How does a small protein grip a surface that mixes hydrophobic side chains, charged groups and the exposed backbone of a strand? Burying the greasy parts is favorable, but every polar group that loses its water needs a new partner. That was the problem posed by this site on an Smr domain-containing protein from Chitinibacteraceae.

The target had this sequence: MSDFWPWDELATGEELLYLRPGQKLDTLKKLRRGHWLVQAELDLHGYGSDTARQMVGEFLHAAQQAHRRCVRIIHGKGLSSRNQEPVLKHKLKNWLVQRDEVLAFSQARPADGGSGAVLVLLKNRPAR

The starting binder, with 72 residues and two helices facing the site, had this one: DDDDDEEEFDAENFRAMALFFRIMMRSARRRIERMRKNGASGEEIEEFIERFLRQMFRQFLLFIRQFRAFLQ

Here is the predicted structure of the unmutated complex.
């Protein structure tokens, strides 16, 4: 079992992990290692699922238009008295895999928010 | 090459960041309008505004980090 791909642990632990078909496995390794700087961030904690979905769509659209390559979405550990982070995390996975501009996503490193955040790699756009 | 191109930090990067903020500001304005139409309290709207502005400030800090890295 390689420590580059902790699939077994992620499969049991609600991890956010995705690589678009046709992309190199090395892309996902680079993302997990922090190869790309985070250029934009969205914080979803404390919002209901419907609002969060709209915010993700708006955020990804803005990031795509601004030619951002790597972004972070925070989905856990809200300041709310509600404990809905597990539900939002699960829904976020589904929302992200449906977006054509998403090449990959991975749970953030512990230093970058760990289980409460996901790094998302977007398709490159020409600078113009 | 058709590999990943590194984004160069130049005038276009400043313009792209301004575009990002502009789009996010429009989205926030529309959301506030929907909140009012749906009967949100003034307190709920103020909370959204504060969270949104805090988020935009974090975006600005991310931009500054990229700019500092470019200068080094």
């Amino acid at each position: 079992m390689s420590d580059f791909w902790p699939w077994d642990e992620l499969a049991t632990g609600e991890e956010l992990l995705y690589l678009r078909p046709g992309q190199k496995l090395d892309t996902l390794k680079k993302l997990r290692r922090g190869h790309w700087l985070v250029q934009a961030e969205l914080d979803l904690h404390g919002y209901g699922s419907d609002t969060a979905r709209q915010m993700v769509g708006e955020f990804l659209h803005a990031a795509q238009q601004a030619h951002r390559r790597c972004v972070r979405i925070i989905h856990g550990k809200g300041l709310s008295s509600r404990n809905q982070e597990p539900v939002l995390k699960h829904k976020l996975k589904n929302w992200l895999v449906q977006r054509d501009e998403v090449l990959a996503f991975s749970q953030a490193r512990p230093a970058d928010g760990g289980s409460g955040a996901v790094l998302v790699l977007l398709k490159n756009r020409p600078a113009r | 090459d058709d590999d990943d191109d590194e984004e160069e930090f130049d005038a276009e990067n400043f313009r792209a960041m301004a575009l990002f903020f502009r789009i996010m500001m429009r989205s926030a304005r529309r959301r506030i309008e929907r909140m009012r139409k749906n009967g949100a309290s003034g307190e709920e709207i103020e909370e959204f505004i504060e969270r949104f502005l805090r988020q935009m400030f974090r975006q600005f800090l991310l931009f500054i980090r990229q700019f500092r890295a470019f200068l080094q």

The structures were all modeled, so every effect on binding should be read as a prediction. Changes always refer to the binder, and target residues are identified as such.

The first variant combined D5K, F48S, R51E and L62M. D5 had no steady partner, and F48 grazed target Y47. R51 hydrogen-bonded to the target's H45 backbone and lay against Y47, while L62 covered target A40 and E41. Predicted affinity fell sharply, and no reliable pose emerged. Reversing the charge at 51 or losing the ring at 48 may have contributed.

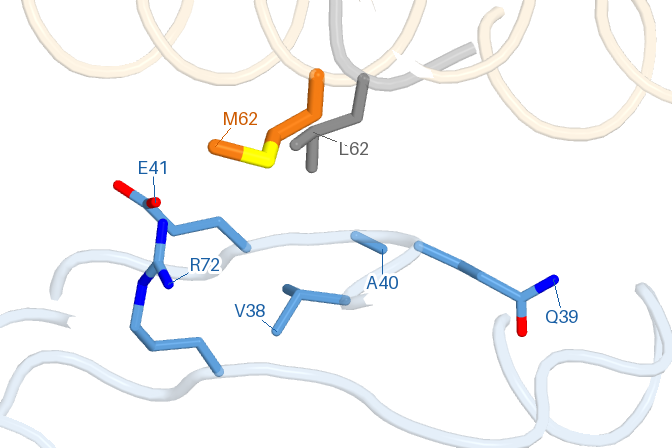
L62M near target V38, Q39, A40, E41 and R72, with the old side chain gray, the new one orange and the target blue. The close-ups each come from a single predicted structure, whose polar contacts are dashed; the text follows the consensus of the predictions, so the two can differ.

Next came N13S, R51I and Q55N. N13 had brushed target R68, R51 had met target H45 and Y47, and Q55 had touched target L42 while bonding to the E41 backbone. This variant scored above the start and became the running best. S13 had no steady contact, I51 rested on target G46 and Y47, and N55 hydrogen-bonded to the target's D43 backbone. Binder F48 and F52 now reached target M55, with F48 also meeting target T51. Together, the changes probably seated the second helix more snugly.

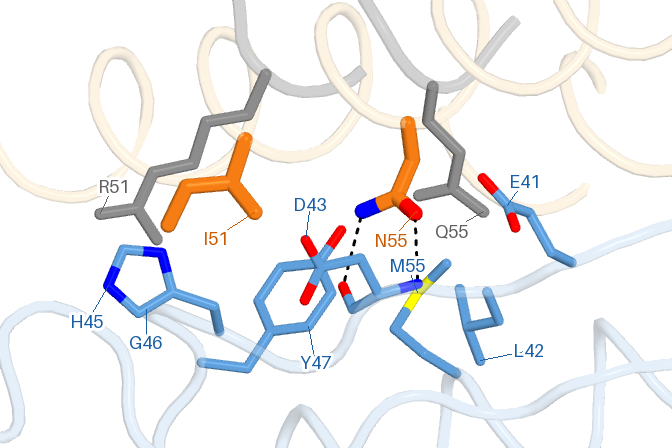
Q55N and R51I beside target E41, D43, H45, G46 and Y47.

On that design followed D5G, L19T, F20T and S27R. D5 had skimmed target W36 and R69, L19 had touched target A66, and S27 had hydrogen-bonded to target E58. F20 had nestled among target A40, F59, A62 and A63. The variant scored far below the running best and could not be placed with confidence. Threonine was plausibly too small and polar for that hydrophobic patch.

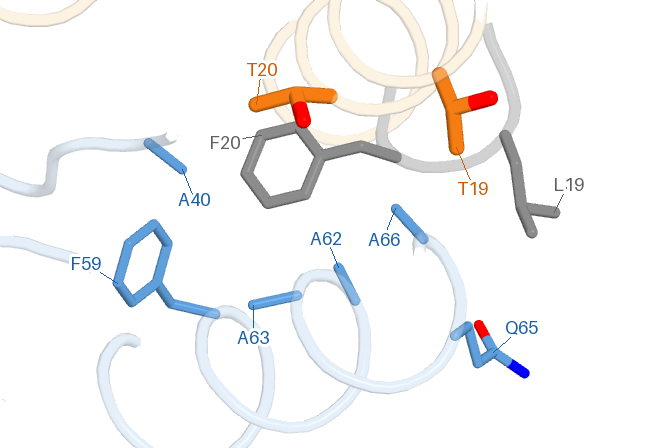
F20T and L19T near target A40, F59, A62, A63 and A66.

Another variant carried E6A, S27A, R34Q and Q66R. E6 and R34 had only grazed target H35 and Q54, respectively, and S27 had bonded to target E58. Q66 had contacted the target's L37 and V38 backbone. Predicted affinity increased, and all four changes were carried forward. A27 still touched target E58, and binder R31 gained packing against target Q54, but R66 sat near the like charge of target R68. These contacts did not clearly explain the gain.

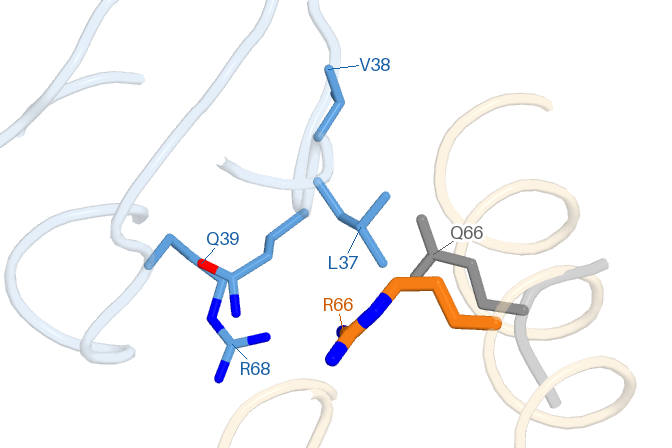
Q66R beside target L37, V38, Q39 and R68.

Then came D2H, Q34W, Q59R and R66A. D2 had been free, Q34 had brushed target Q54, and R66 had neighbored target R68. Q59 had hydrogen-bonded to the target backbone at Q39 and E41. Predicted affinity dropped steeply, leaving no dependable pose. Arginine may have fitted the strand poorly, since it lacks glutamine's ability to both donate and accept hydrogen bonds.

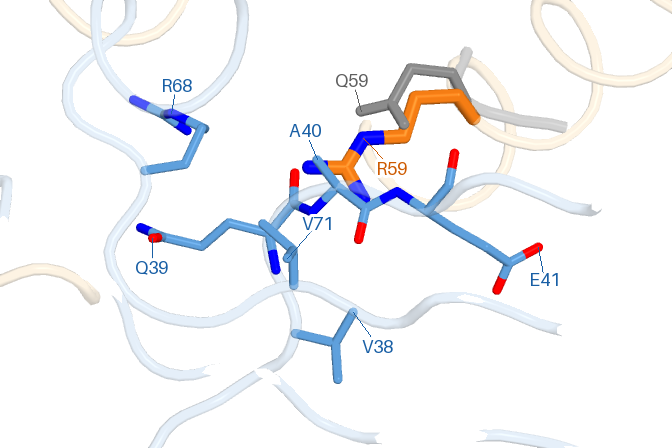
Q59R near target Q39, A40 and E41.

E7N, A16G and E47K altered a loop residue lying on target L37, an alanine against target A66 and a glutamate skimming target G46. The variant scored level with the running best and was not kept. N7 bonded to the target backbone at H35 and L37, and binder D3 paired with target K30, while G16 made only faint contact. Gains in the loop may have offset lost packing.

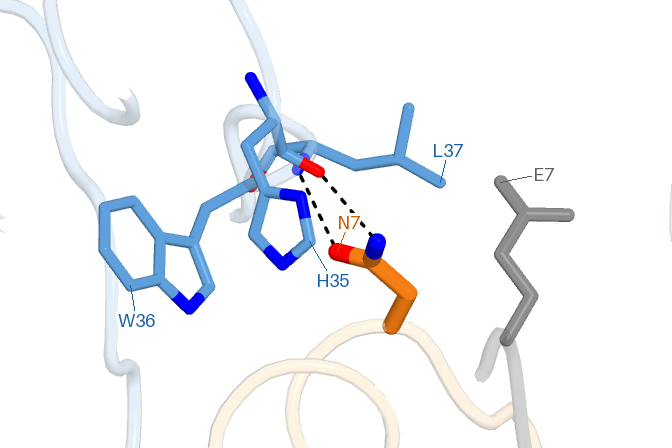
E7N beside target H35, W36 and L37.

The next set was A16S, I23T, Q34L and R58N. A16 had touched target A66, I23 had covered target A62 and Q65, Q34 had grazed target Q54, and R58 had formed a salt bridge with target D43. Predicted affinity held about steady, so the running best stayed. S16 and T23 hydrogen-bonded to target R68 and Q65, respectively, while N58 had no partner. The salt bridge was apparently dispensable, or its loss was compensated.

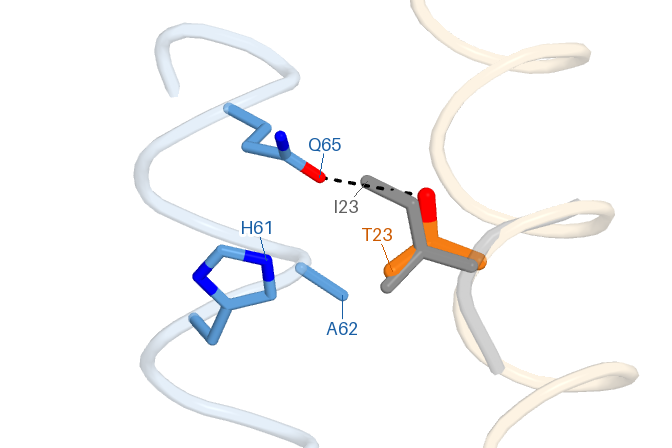
I23T with target H61, A62 and Q65.

F20A, R31Q, Q34M and F48Y came together. F20 had filled the hydrophobic patch, R31 had hydrogen-bonded to target T51 and Q54, Q34 had been peripheral, and F48 had lain across target Y47, T51 and M55. The result scored far below the running best, with its placement uncertain. Removing the F20 ring was a likely cause, though the changes at 31 and 48 could also have mattered.

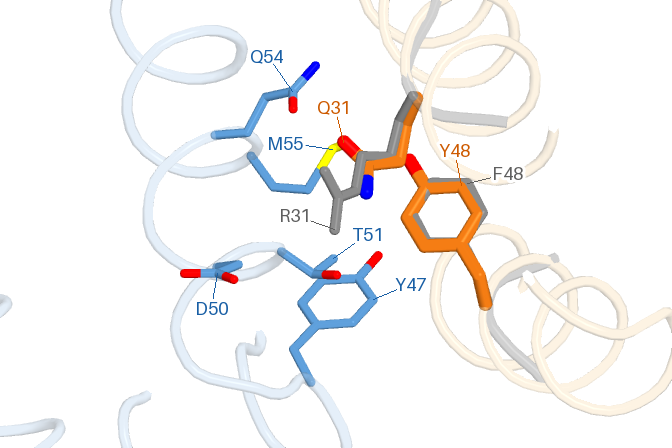
R31Q and F48Y near target Y47, T51, Q54 and M55.

What about E7D, I23Q, Q34E and R54K? E7 had touched target L37, I23 target A62 and Q65, and Q34, faintly, target Q54. Binder R54 had held both the target's D43 carboxylate and its H45 backbone. Predicted affinity decreased greatly. Q23 bonded to target Q65, but K54 held neither former partner, and binder Q59 lost its bond to target Q39. Lysine's single amino group probably could not replace arginine's broad fan of donors.

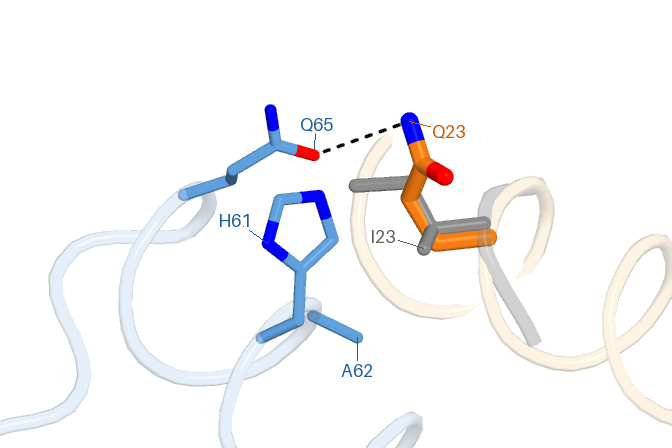
I23Q beside target H61, A62 and Q65.

E7N returned with M17Q and E43A. Of the original residues, only E7 had a steady contact, with target L37. This variant scored about the same as the running best, which remained in place. N7 again bonded to the target backbone, and binder D3 formed a salt bridge with target R69. Extra contacts from a presumably flexible loop seemed to be worth little.

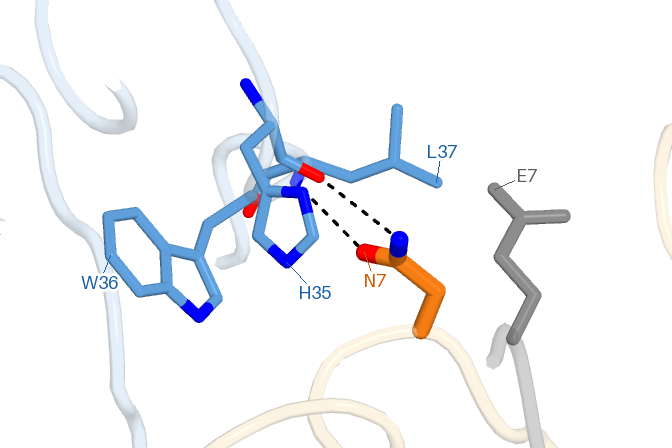
E7N with target H35, W36 and L37.

In the following variant, E7D, L19M, F20K and R58Y replaced residues that had met target L37, Q65, the hydrophobic patch and D43, in that order. There was a large decrease in predicted affinity, and no trustworthy pose. Lysine at 20 would have brought a charge onto a nonpolar surface, a probable penalty.

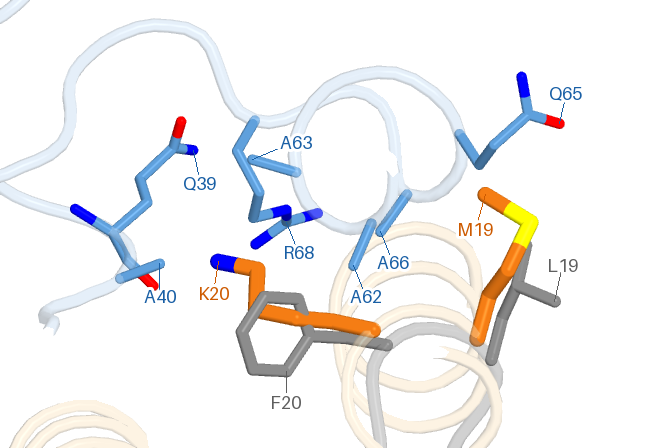
F20K and L19M near target A40, A62, A63, Q65 and A66.

A16L, R31Q, N55H and Q59K spanned both helices. A16 had faced target A66, R31 had bonded to target T51 and Q54, and N55 and Q59 had gripped the backbone along the target's strand. The variant scored far below the running best, and the model settled on no clear arrangement. Replacing both amides may have undone the grip on the strand.

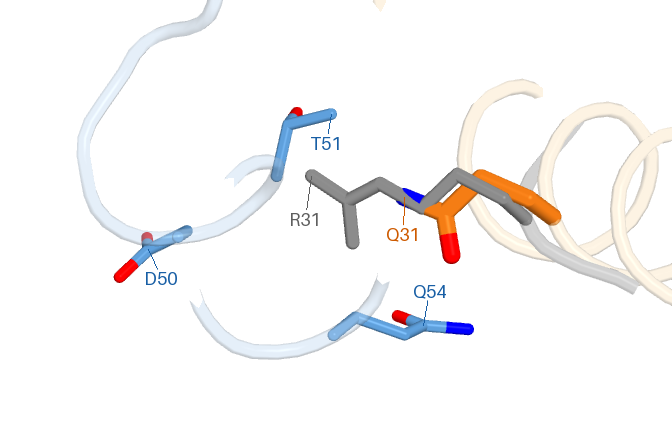
R31Q beside target D50, T51 and Q54.

E7N and A16G were then joined by I23L, at positions that had touched target L37, target A66, and target A62 and Q65. Predicted affinity was essentially unchanged, and the variant was set aside. L23 kept isoleucine's partners, and N7 made its backbone bonds once more. Position 23 appeared to accept either hydrophobic shape.

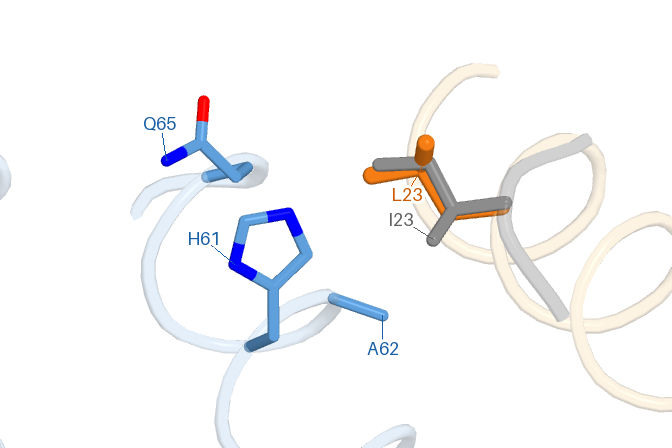
I23L with target H61, A62 and Q65.

Next were A16R, Q34M and F48Q. A16 had rested on target A66, Q34 had skimmed target Q54, and F48 had covered target Y47, T51 and M55. Predicted affinity fell a long way. The binder shifted, with R16 pairing with target E58 and Q48 bonding to the target's H45 backbone, while binder L19, R30 and R31 lost contacts. The new polar bonds apparently could not make up for the original packing.

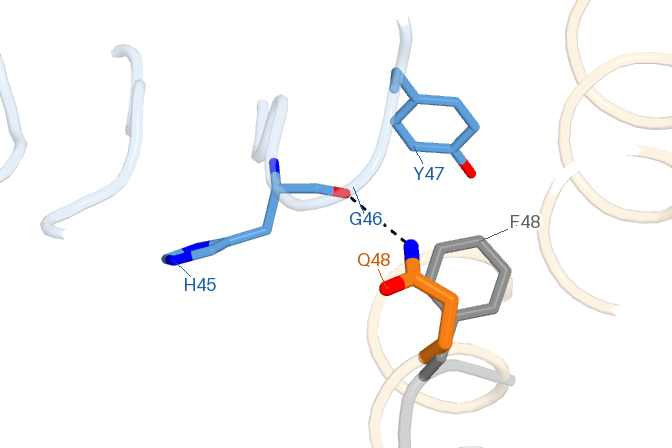
F48Q near target H45, G46 and Y47.

R30N, F48M and Q59H replaced a salt-bridge partner of target E58, the ring on target Y47, T51 and M55, and the amide bonded to target Q39 and E41. This combination scored far below the running best. N30 and M48 made no steady contact, H59 kept the backbone bond only to target Q39, and binder R31 swung toward target E58. Hydrophobicity alone seemed insufficient at 48, although the losses could not be separated.

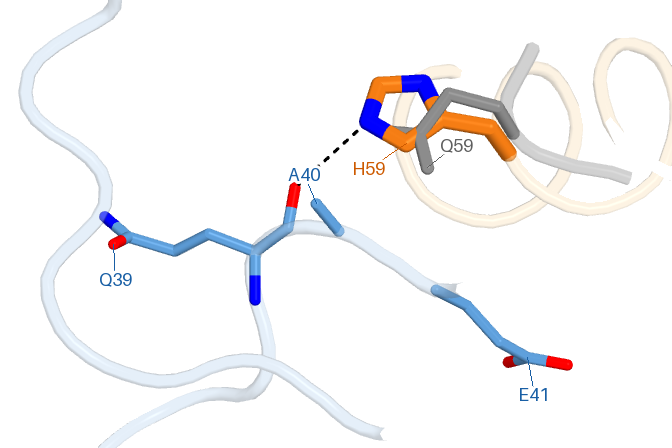
Q59H beside target Q39, A40 and E41.

E47I, N55H, Q59K and L62W all lay on the second helix. E47 had brushed target G46, N55 and Q59 had bonded along the strand, and L62 had covered target V38, Q39 and A40. Predicted affinity decreased steeply, without a credible pose. Losing the amides was again a plausible reason, and tryptophan may have added crowding.

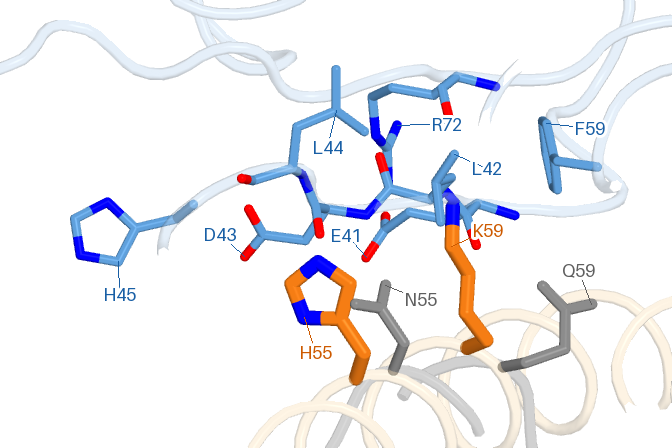
N55H and Q59K near target E41, L42, D43 and H45.

A16Y, F20K, M24L and F48W changed the packing residues. A16 had touched target A66, F20 and M24 had shared target F59 and A62, and F48 had met target Y47, T51 and M55. The variant scored far below the running best, and its position was unresolved. A charge at 20 and extra bulk at 16 and 48 probably spoiled the fit.

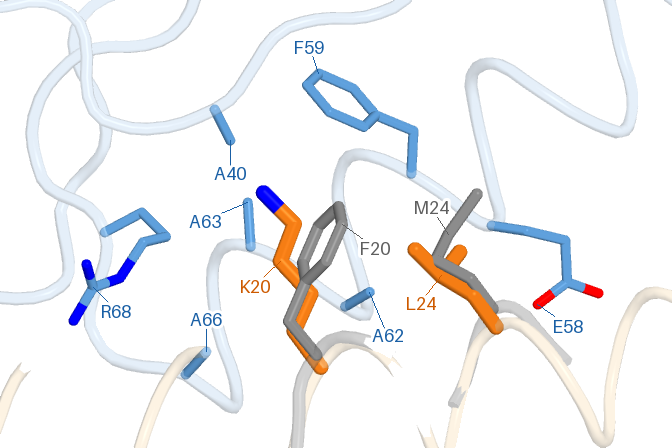
M24L and F20K near target A40, F59, A62 and A63.

The best design overall therefore carried N13S, R51I and Q55N together with E6A, S27A, R34Q and Q66R. It scored above the start, and its interface was modeled with confidence.

Its sequence was: DDDDDAEEFDAESFRAMALFFRIMMRAARRRIEQMRKNGASGEEIEEFIEIFLRNMFRQFLLFIRRFRAFLQ

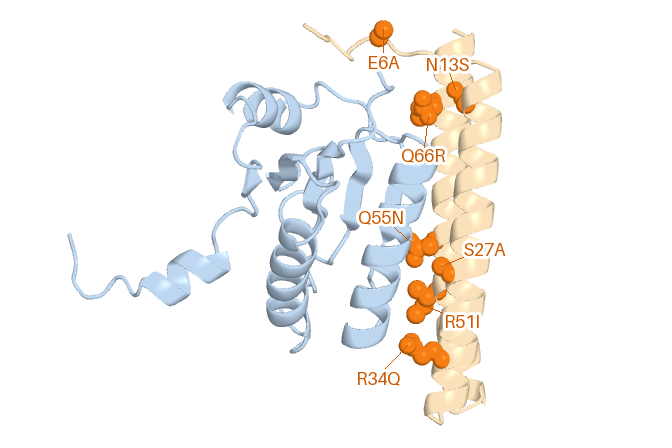
The final complex, with the target pale blue, the binder pale orange and side chains that differ from the start as orange spheres.

So what did this target want? The predictions favored two hydrophobic anchors. Binder F20, supported by M24, covered the patch around target F59 and A62, while binder F48, with I51 and F52, covered the region around target Y47 and M55. Along the target's strand, they favored amides at binder positions 55 and 59 for backbone hydrogen bonds. Arginines at 54, 30 and 31 served target D43, target E58, and target T51 and Q54, respectively.

Binder positions 7, 23 and 58 showed some latitude, as did 16 when its side chain stayed small, and extra loop contacts brought no clear benefit. Because changes always came in groups, each assignment remained an inference. Within that limit, the predictions argued against replacing either anchoring phenylalanine, exchanging R54 for lysine, or putting histidine or a positive charge where the amides met the target's backbone.